The target is an SDR family NAD(P)-dependent oxidoreductase from Pseudomonadota.

Target sequence: MARIFISGSSTGLGFMAGELLVAQGHQVVLHARNAARAEVARRALPKAEAVVVGDLETIAGAKALAARVNELGRFHTVIHNAAVGYREGERLTTEGLPHVFAINTLSAYILTALIEKPKRLVYLSSGMHRQADANLDDILWRKRRWNGSAAYAESKLHDAMMAFAIARRWPEFFPTRLNLAGYLPGWVVPVRPTIWIRRIAPKPGSPPVTIRKLR

Starting minibinder sequence: MSKKSLLKLKLFEQLVEVFEEFLDSVLESIKNGNENDSKIIEKFIKKSSKKYKKYKKKFEKELKKEEKKE

Modelled complex:
Amino acid sequence: MARIFISGSSTGLGFMAGELLVAQGHQVVLHARNAARAEVARRALPKAEAVVVGDLETIAGAKALAARVNELGRFHTVIHNAAVGYREGERLTTEGLPHVFAINTLSAYILTALIEKPKRLVYLSSGMHRQADANLDDILWRKRRWNGSAAYAESKLHDAMMAFAIARRWPEFFPTRLNLAGYLPGWVVPVRPTIWIRRIAPKPGSPPVTIRKLR
Amino acid sequence: MSKKSLLKLKLFEQLVEVFEEFLDSVLESIKNGNENDSKIIEKFIKKSSKKYKKYKKKFEKELKKEEKKE
């Protein structure tokens, strides 16, 4: 039995992961971006330990969510699942950041840094990225015409890069050294999730978010 | 592993370093209570851009050499 926090888990793959983990006897804390979604998730999975509210579009919101998660105590596992999909139009947050970057990249890093260190840390990425370049000189899309699929793909590469950076900084999260040799081309994230989300019932119309058990 | 694959892996490791430095800088600024986050992020992107461009340019040079080999 483990105590598990899942970001972006009021609907979709994150909620399905919550259902599976509760069914396996784990203590699960869900996350919803607002109170209305939290109430829906609470009613749909009443055996969840809690549903924490926080808006990950802003840096302030990510900081506040981390504080609320820490008030609940330490977690065995933190799953960074929150994301917006690949069909997003160009939109800036109230802080002036592209919303795909703010949610998919920056909020995951802020939560990682500020949530009390768990025993296991899971980042969700996609094996569909075929590029070696994260476009770090234009991460904010100031020099390029907006492309939602590219922004999404780059954000998932950022998540893979984040997982590698965290593994180097805190080897305790990944007791087996991450193998970068298989990250060519269409990079596969060598993140070691403790759960097999792929075995959840078919996803109704949502973009796939894949967690793989890697050794 | 092919030489092209090794070049891509080397670039990826270098870019992870640049990305980590960028995120660390952003986090330090956020912890110190800076309220102009987008401008601060833009500043750190500029600082990281030199390293990023250097690594990418070197990778592109080495990749072209490999493609011209025999």

All structures and binding outcomes here are predicted from models of the complex, not measured.

What happens when the binder changes L to V at position 11 and V to I at position 16?

Result: The pair is predicted to be damaging and is dropped. Position 11 makes no lasting target contact with either residue. V16, in the first helix, sits against target M161, F164 and A165, whereas isoleucine trades M161 for R168. It may fit this patch less well, though either mutation could be responsible.

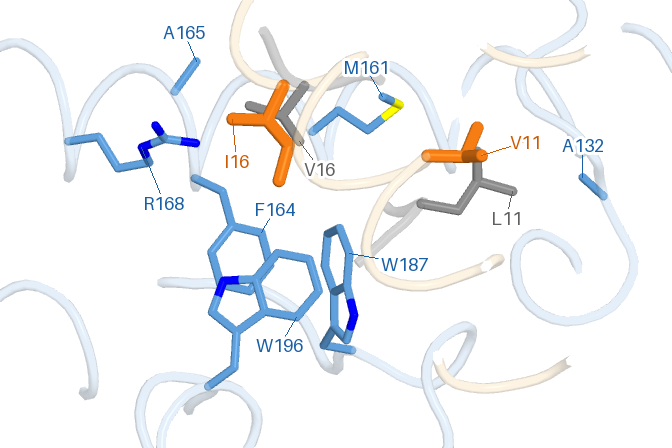
Positions 11 and 16 with target residues including M161, F164, A165 and R168, with old side chains gray, new ones orange and target residues blue. These views use one predicted model apiece and draw its polar contacts as dashes; some don't hold up in repeat predictions, and the text doesn't count them.

What does L to P at position 9 do?

Result: Proline is predicted to be damaging, so leucine stays. Neither holds a contact with the target. The likely cost is to the binder's first helix, since proline lacks the backbone NH that helical hydrogen bonding needs.

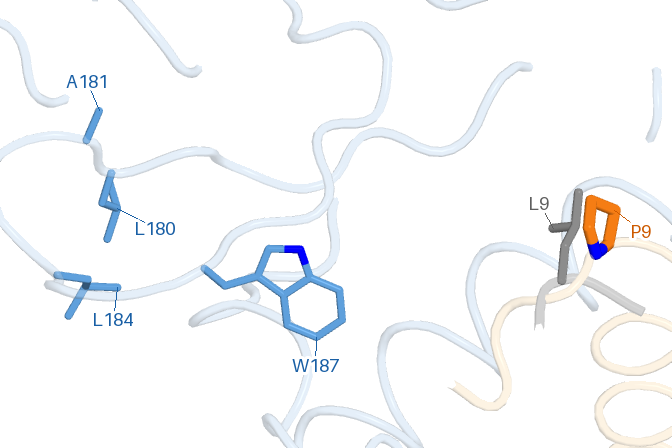
L to P at position 9, with target L180, A181, L184 and W187.

How about S to V at position 38 with E to R at position 42?

Result: These second-helix mutations are predicted to be tolerated, without gain, and are not kept. V38 replaces a hydrogen bond to the backbone of target E95 with simple contact. R42 gives up a salt bridge to target R142 and puts like charges close together, but bonds to the G96 backbone and touches L97, perhaps compensating.

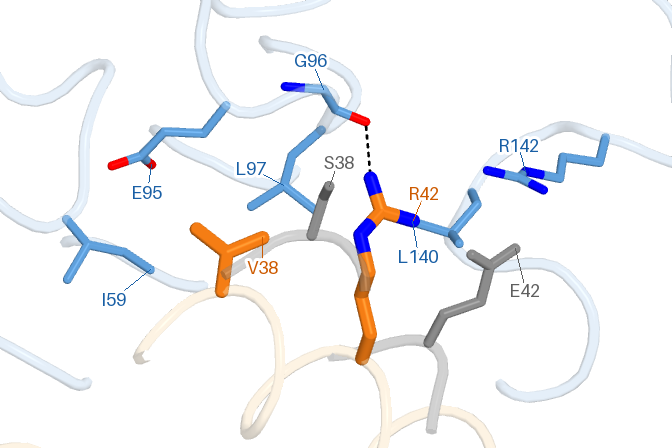
The mutations at positions 38 and 42, with target E95, G96, L97 and R142.

What follows from L to F at position 6?

Result: Phenylalanine is predicted to be tolerated, and the parent sequence stands. Position 6 has no stable target contact before or after, and a new one between binder L9 and target L184 brings no evident benefit.

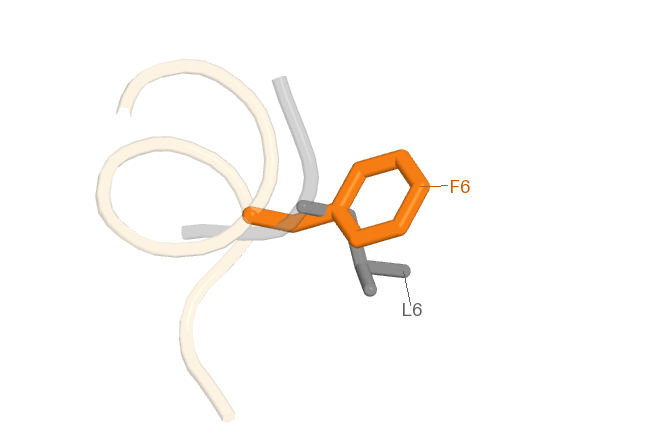
L to F at position 6, with no target residue close enough to draw.

What about V to M at position 26 and N to I at position 36?

Result: Together they are predicted to be advantageous and enter the parent sequence. V26 only grazes target L106, while the longer methionine reaches Y109, I110 and A113. In the binder's loop, I36 meets target I59, where asparagine had no regular partner. Both plausibly cover more nonpolar surface, though their shares cannot be separated.

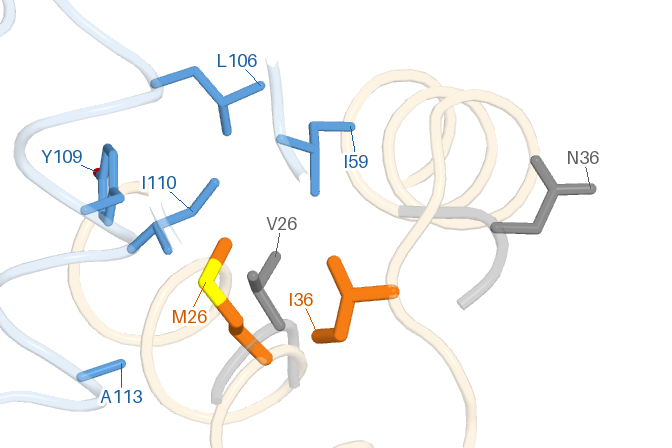
The mutations at positions 26 and 36, with the old binder laid onto the new pose beside target I59, L106, Y109, I110 and A113.

How does I to Q at position 45 fare?

Result: Glutamine is predicted to be advantageous and is carried forward. I45, in the second helix, rests against target F101, I139 and L140. Q45 instead hydrogen-bonds to the backbone of target L136, D137, I139 and L140. Its amide probably satisfies polar groups in this loop that isoleucine cannot. The pose also shifts, bringing binder F19 against target T105 and I139.

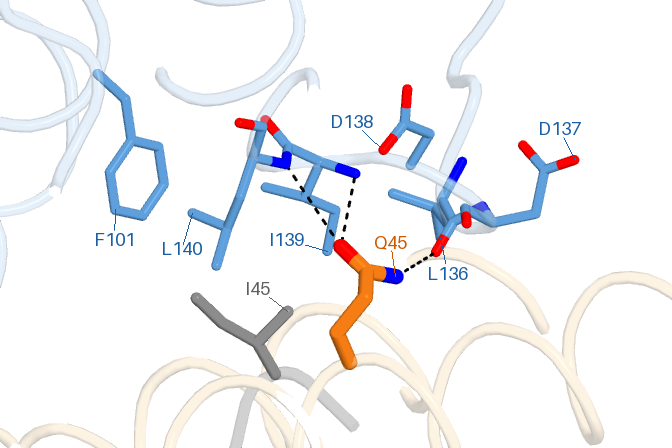
I to Q at position 45, with target F101 and L136 through L140.

What comes of F to L at position 19 with Q to L at position 45?

Result: This combination is predicted to be severely damaging and is discarded. F19, in the first helix, nestles among target T105, L136, I139, H158 and M161. The smaller L19 keeps only L136 and M161 while adding Y109. L45 returns to nonpolar contacts and forfeits the backbone hydrogen bonds. Both losses may matter.

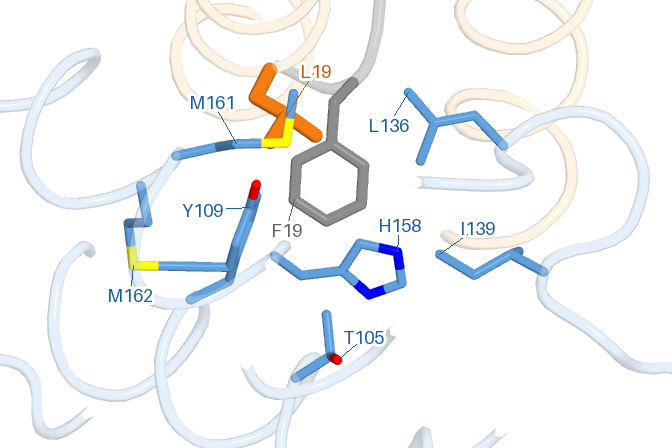
F to L at position 19, with target T105, Y109, L136, I139, H158 and M161.

And F to Q at position 19 alone?

Result: Glutamine here is predicted to be severely damaging, and F19 remains. Q19 hydrogen-bonds to target Y109 and touches M161, but loses the ring's other partners. The pose moves, and binder F22 leaves target F101 and I139. The pocket appears to need a large hydrophobic side chain more than a hydrogen bond.

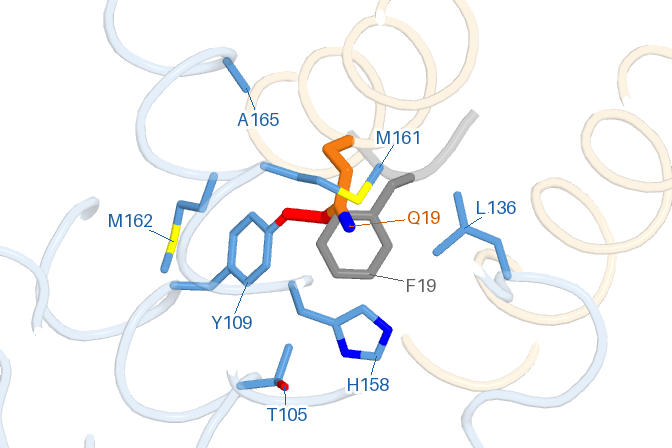
F to Q at position 19, with target T105, Y109, L136, H158 and M161.

What if F to M at position 12 accompanies F to N at position 19?

Result: The two are predicted to be highly damaging and are set aside. F12 lies against target M161, F164 and Y183, whereas methionine reaches only L157. N19 bonds to target Y109 and touches M161, much as glutamine did, and the pose again shifts. Losing the ring at 19 could suffice, so the effect of M12 is uncertain.

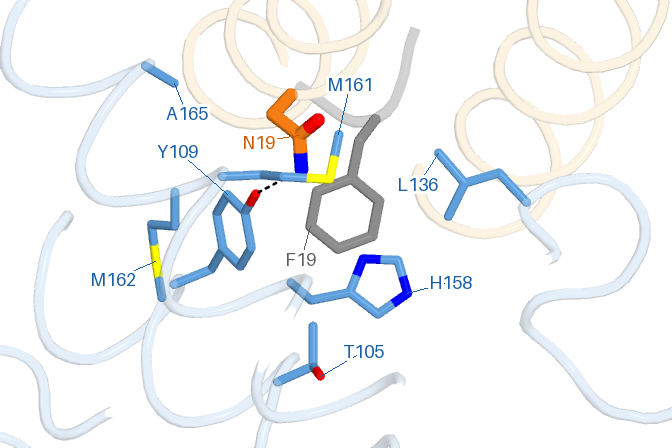
F to N at position 19, with target T105, Y109, L136, H158 and M161.

What is the effect of S to M at position 5 and S to F at position 49?

Result: The effect is predicted to be highly damaging, so both serines stay. M5 settles against target L184, which serine only brushes. F49, in the second helix, meets target D137 just as serine does. A bulky ring may crowd this acidic loop residue, and binder F19 does lose target I139, but neither mutation is tested alone.

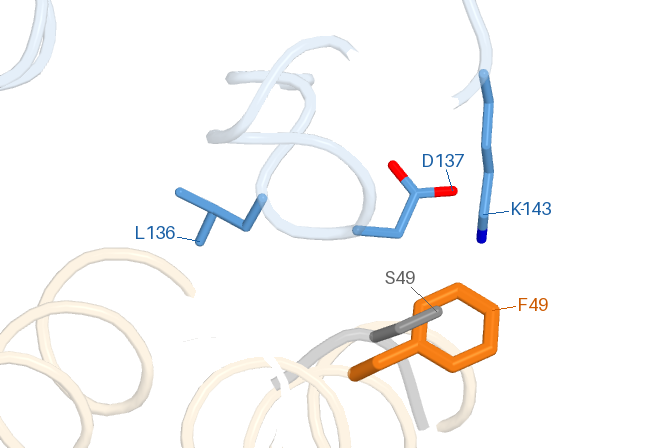
S to F at position 49, with target L136, D137 and K143.

How do L to V at position 9 and S to A at position 48 behave?

Result: They are predicted to be damaging and are not retained. In this parent sequence L9 touches target L180 and Y183, and the shorter valine loses both. A48 makes fuller contact with target L136 than serine does, and the pose shifts. Valine, like proline, suits a helix less than leucine, which may contribute.

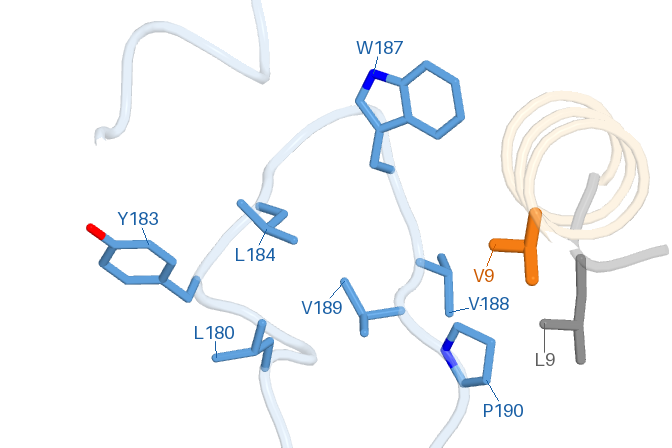
L to V at position 9, with target L180, Y183 and L184.

What about D to E at position 24 with Y to W at position 52?

Result: These conservative mutations are predicted to be severely damaging, leaving the parent sequence in place. E24 keeps the salt bridge to target R169 but loses the hydrogen bond to Y109. Y52 hydrogen-bonds to target D133 and lies along N135, L136 and D137, while tryptophan, with no hydroxyl, retains only L136. Precise polar geometry may matter at either site.

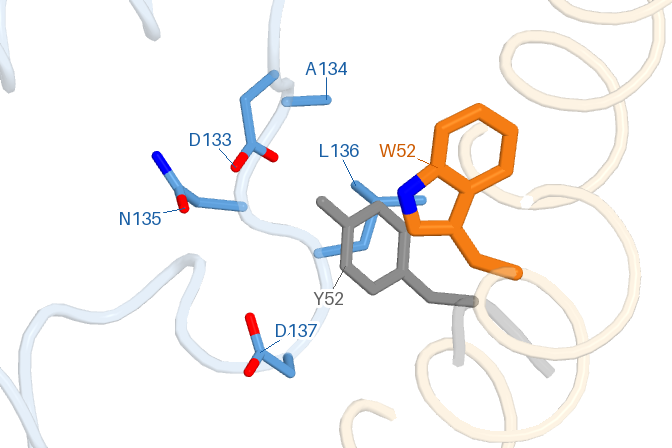
Y to W at position 52, with target D133 through D137.

What do E to D at position 17 and I to T at position 41 bring?

Result: The pair is predicted to be advantageous and joins the parent sequence. E17 hardly reaches target R168, but aspartate forms a salt bridge with it. T41 gives up isoleucine's contact with target L97, keeps L140 and hydrogen-bonds to R142. Either new pairing with an arginine could explain the gain.

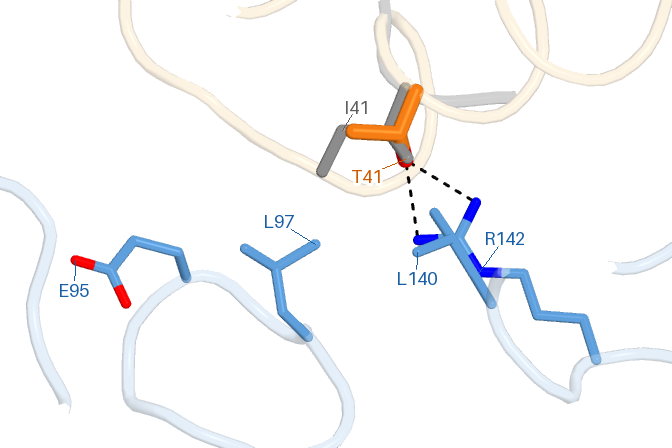
I to T at position 41, with target E95, L97, L140 and R142.

How do S to E at position 5 and K to E at position 68 turn out?

Result: Both together are predicted to be tolerated, with no advantage, and neither is adopted. These positions lie near the binder's ends and have no persistent target contact before or after, which probably explains why their charge matters little.

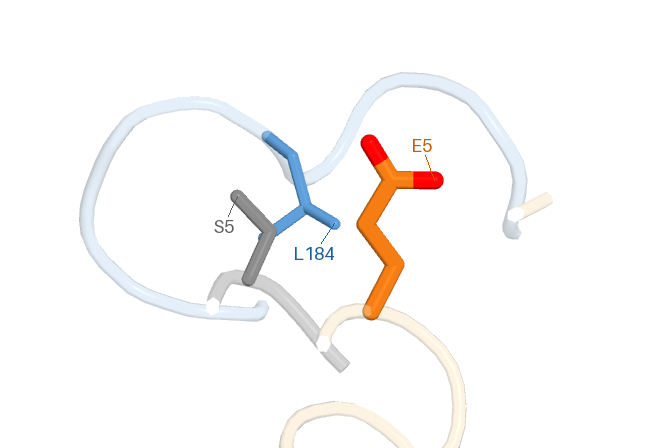
S to E at position 5, with target L184.

What happens with V to I at position 16 and T to Q at position 41?

Result: This pairing is predicted to be damaging and is left behind. I16 keeps target M161, F164 and A165 and adds R168. Q41 keeps the hydrogen bond to target R142 and swaps L140 for L97 and the E95 backbone. These contacts do not explain the decline. I16 also appeared in the first round, casting suspicion on it without isolating it.

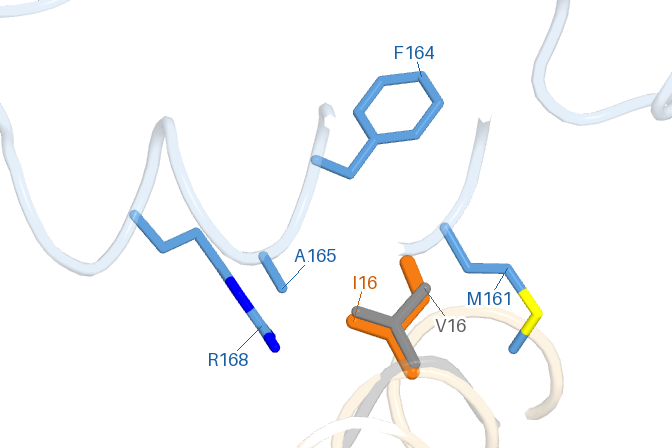
V to I at position 16, with target M161, F164, A165 and R168.

What does K to R at position 31 do?

Result: Arginine is predicted to be tolerated, and the parent sequence is unchanged. K31, late in the first helix, skims target L114, while R31 hydrogen-bonds to the A113 backbone. A bond at the interface's edge may gain little over one to water.

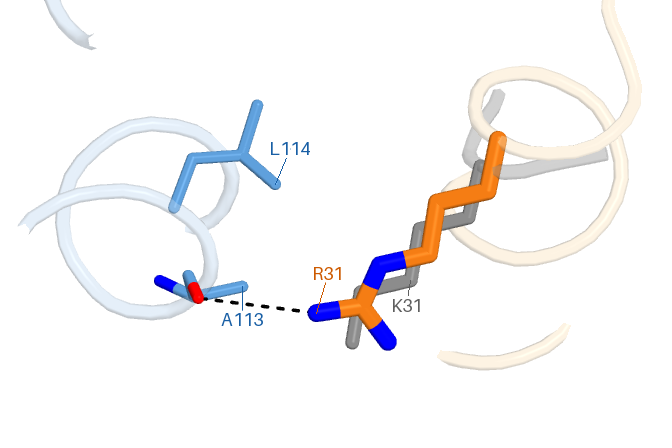
K to R at position 31, with target A113 and L114.

The best design overall carries D17, M26, I36, T41 and Q45. It is predicted to bind far better than the start, with a confidently modelled interface.

Final sequence: MSKKSLLKLKLFEQLVDVFEEFLDSMLESIKNGNEIDSKITEKFQKKSSKKYKKYKKKFEKELKKEEKKE

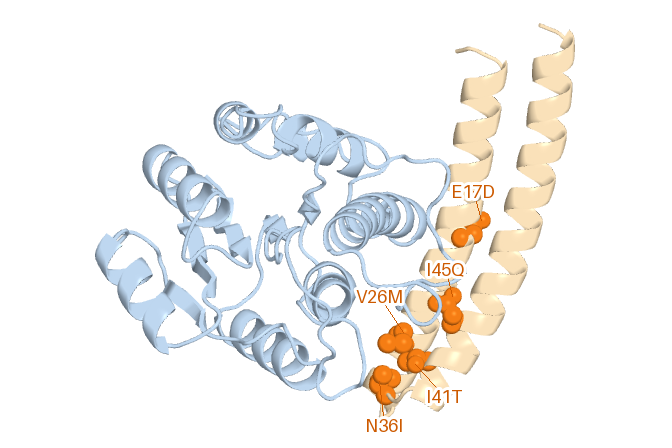
The final complex, with the target pale blue, the binder pale orange and side chains that differ from the start as orange spheres.

What does this target want from a binder?

The predictions favor a hydrophobic face on the first helix, centred on F19 in the pocket formed by target T105, L136, I139, H158 and M161. Binder F12 and V16 cover target M161 and F164, while F22, L23, M26, L27, I30 and the loop's I36 extend the nonpolar contact across target F101, L106, Y109, I110 and I59. Alongside, acidic D17, E20 and D24 pair with target R168 and R169.

On the second helix, the predictions favor polar side chains facing the target's loop: Q45 for its backbone, T41 for R142 and Y52 for D133, with a small residue at 49.

They argue against smaller or polar residues at 19 and proline at 9. Less certainly, since each came with another mutation, they disfavor V9, I16, E24, Q41, L45, F49 and W52.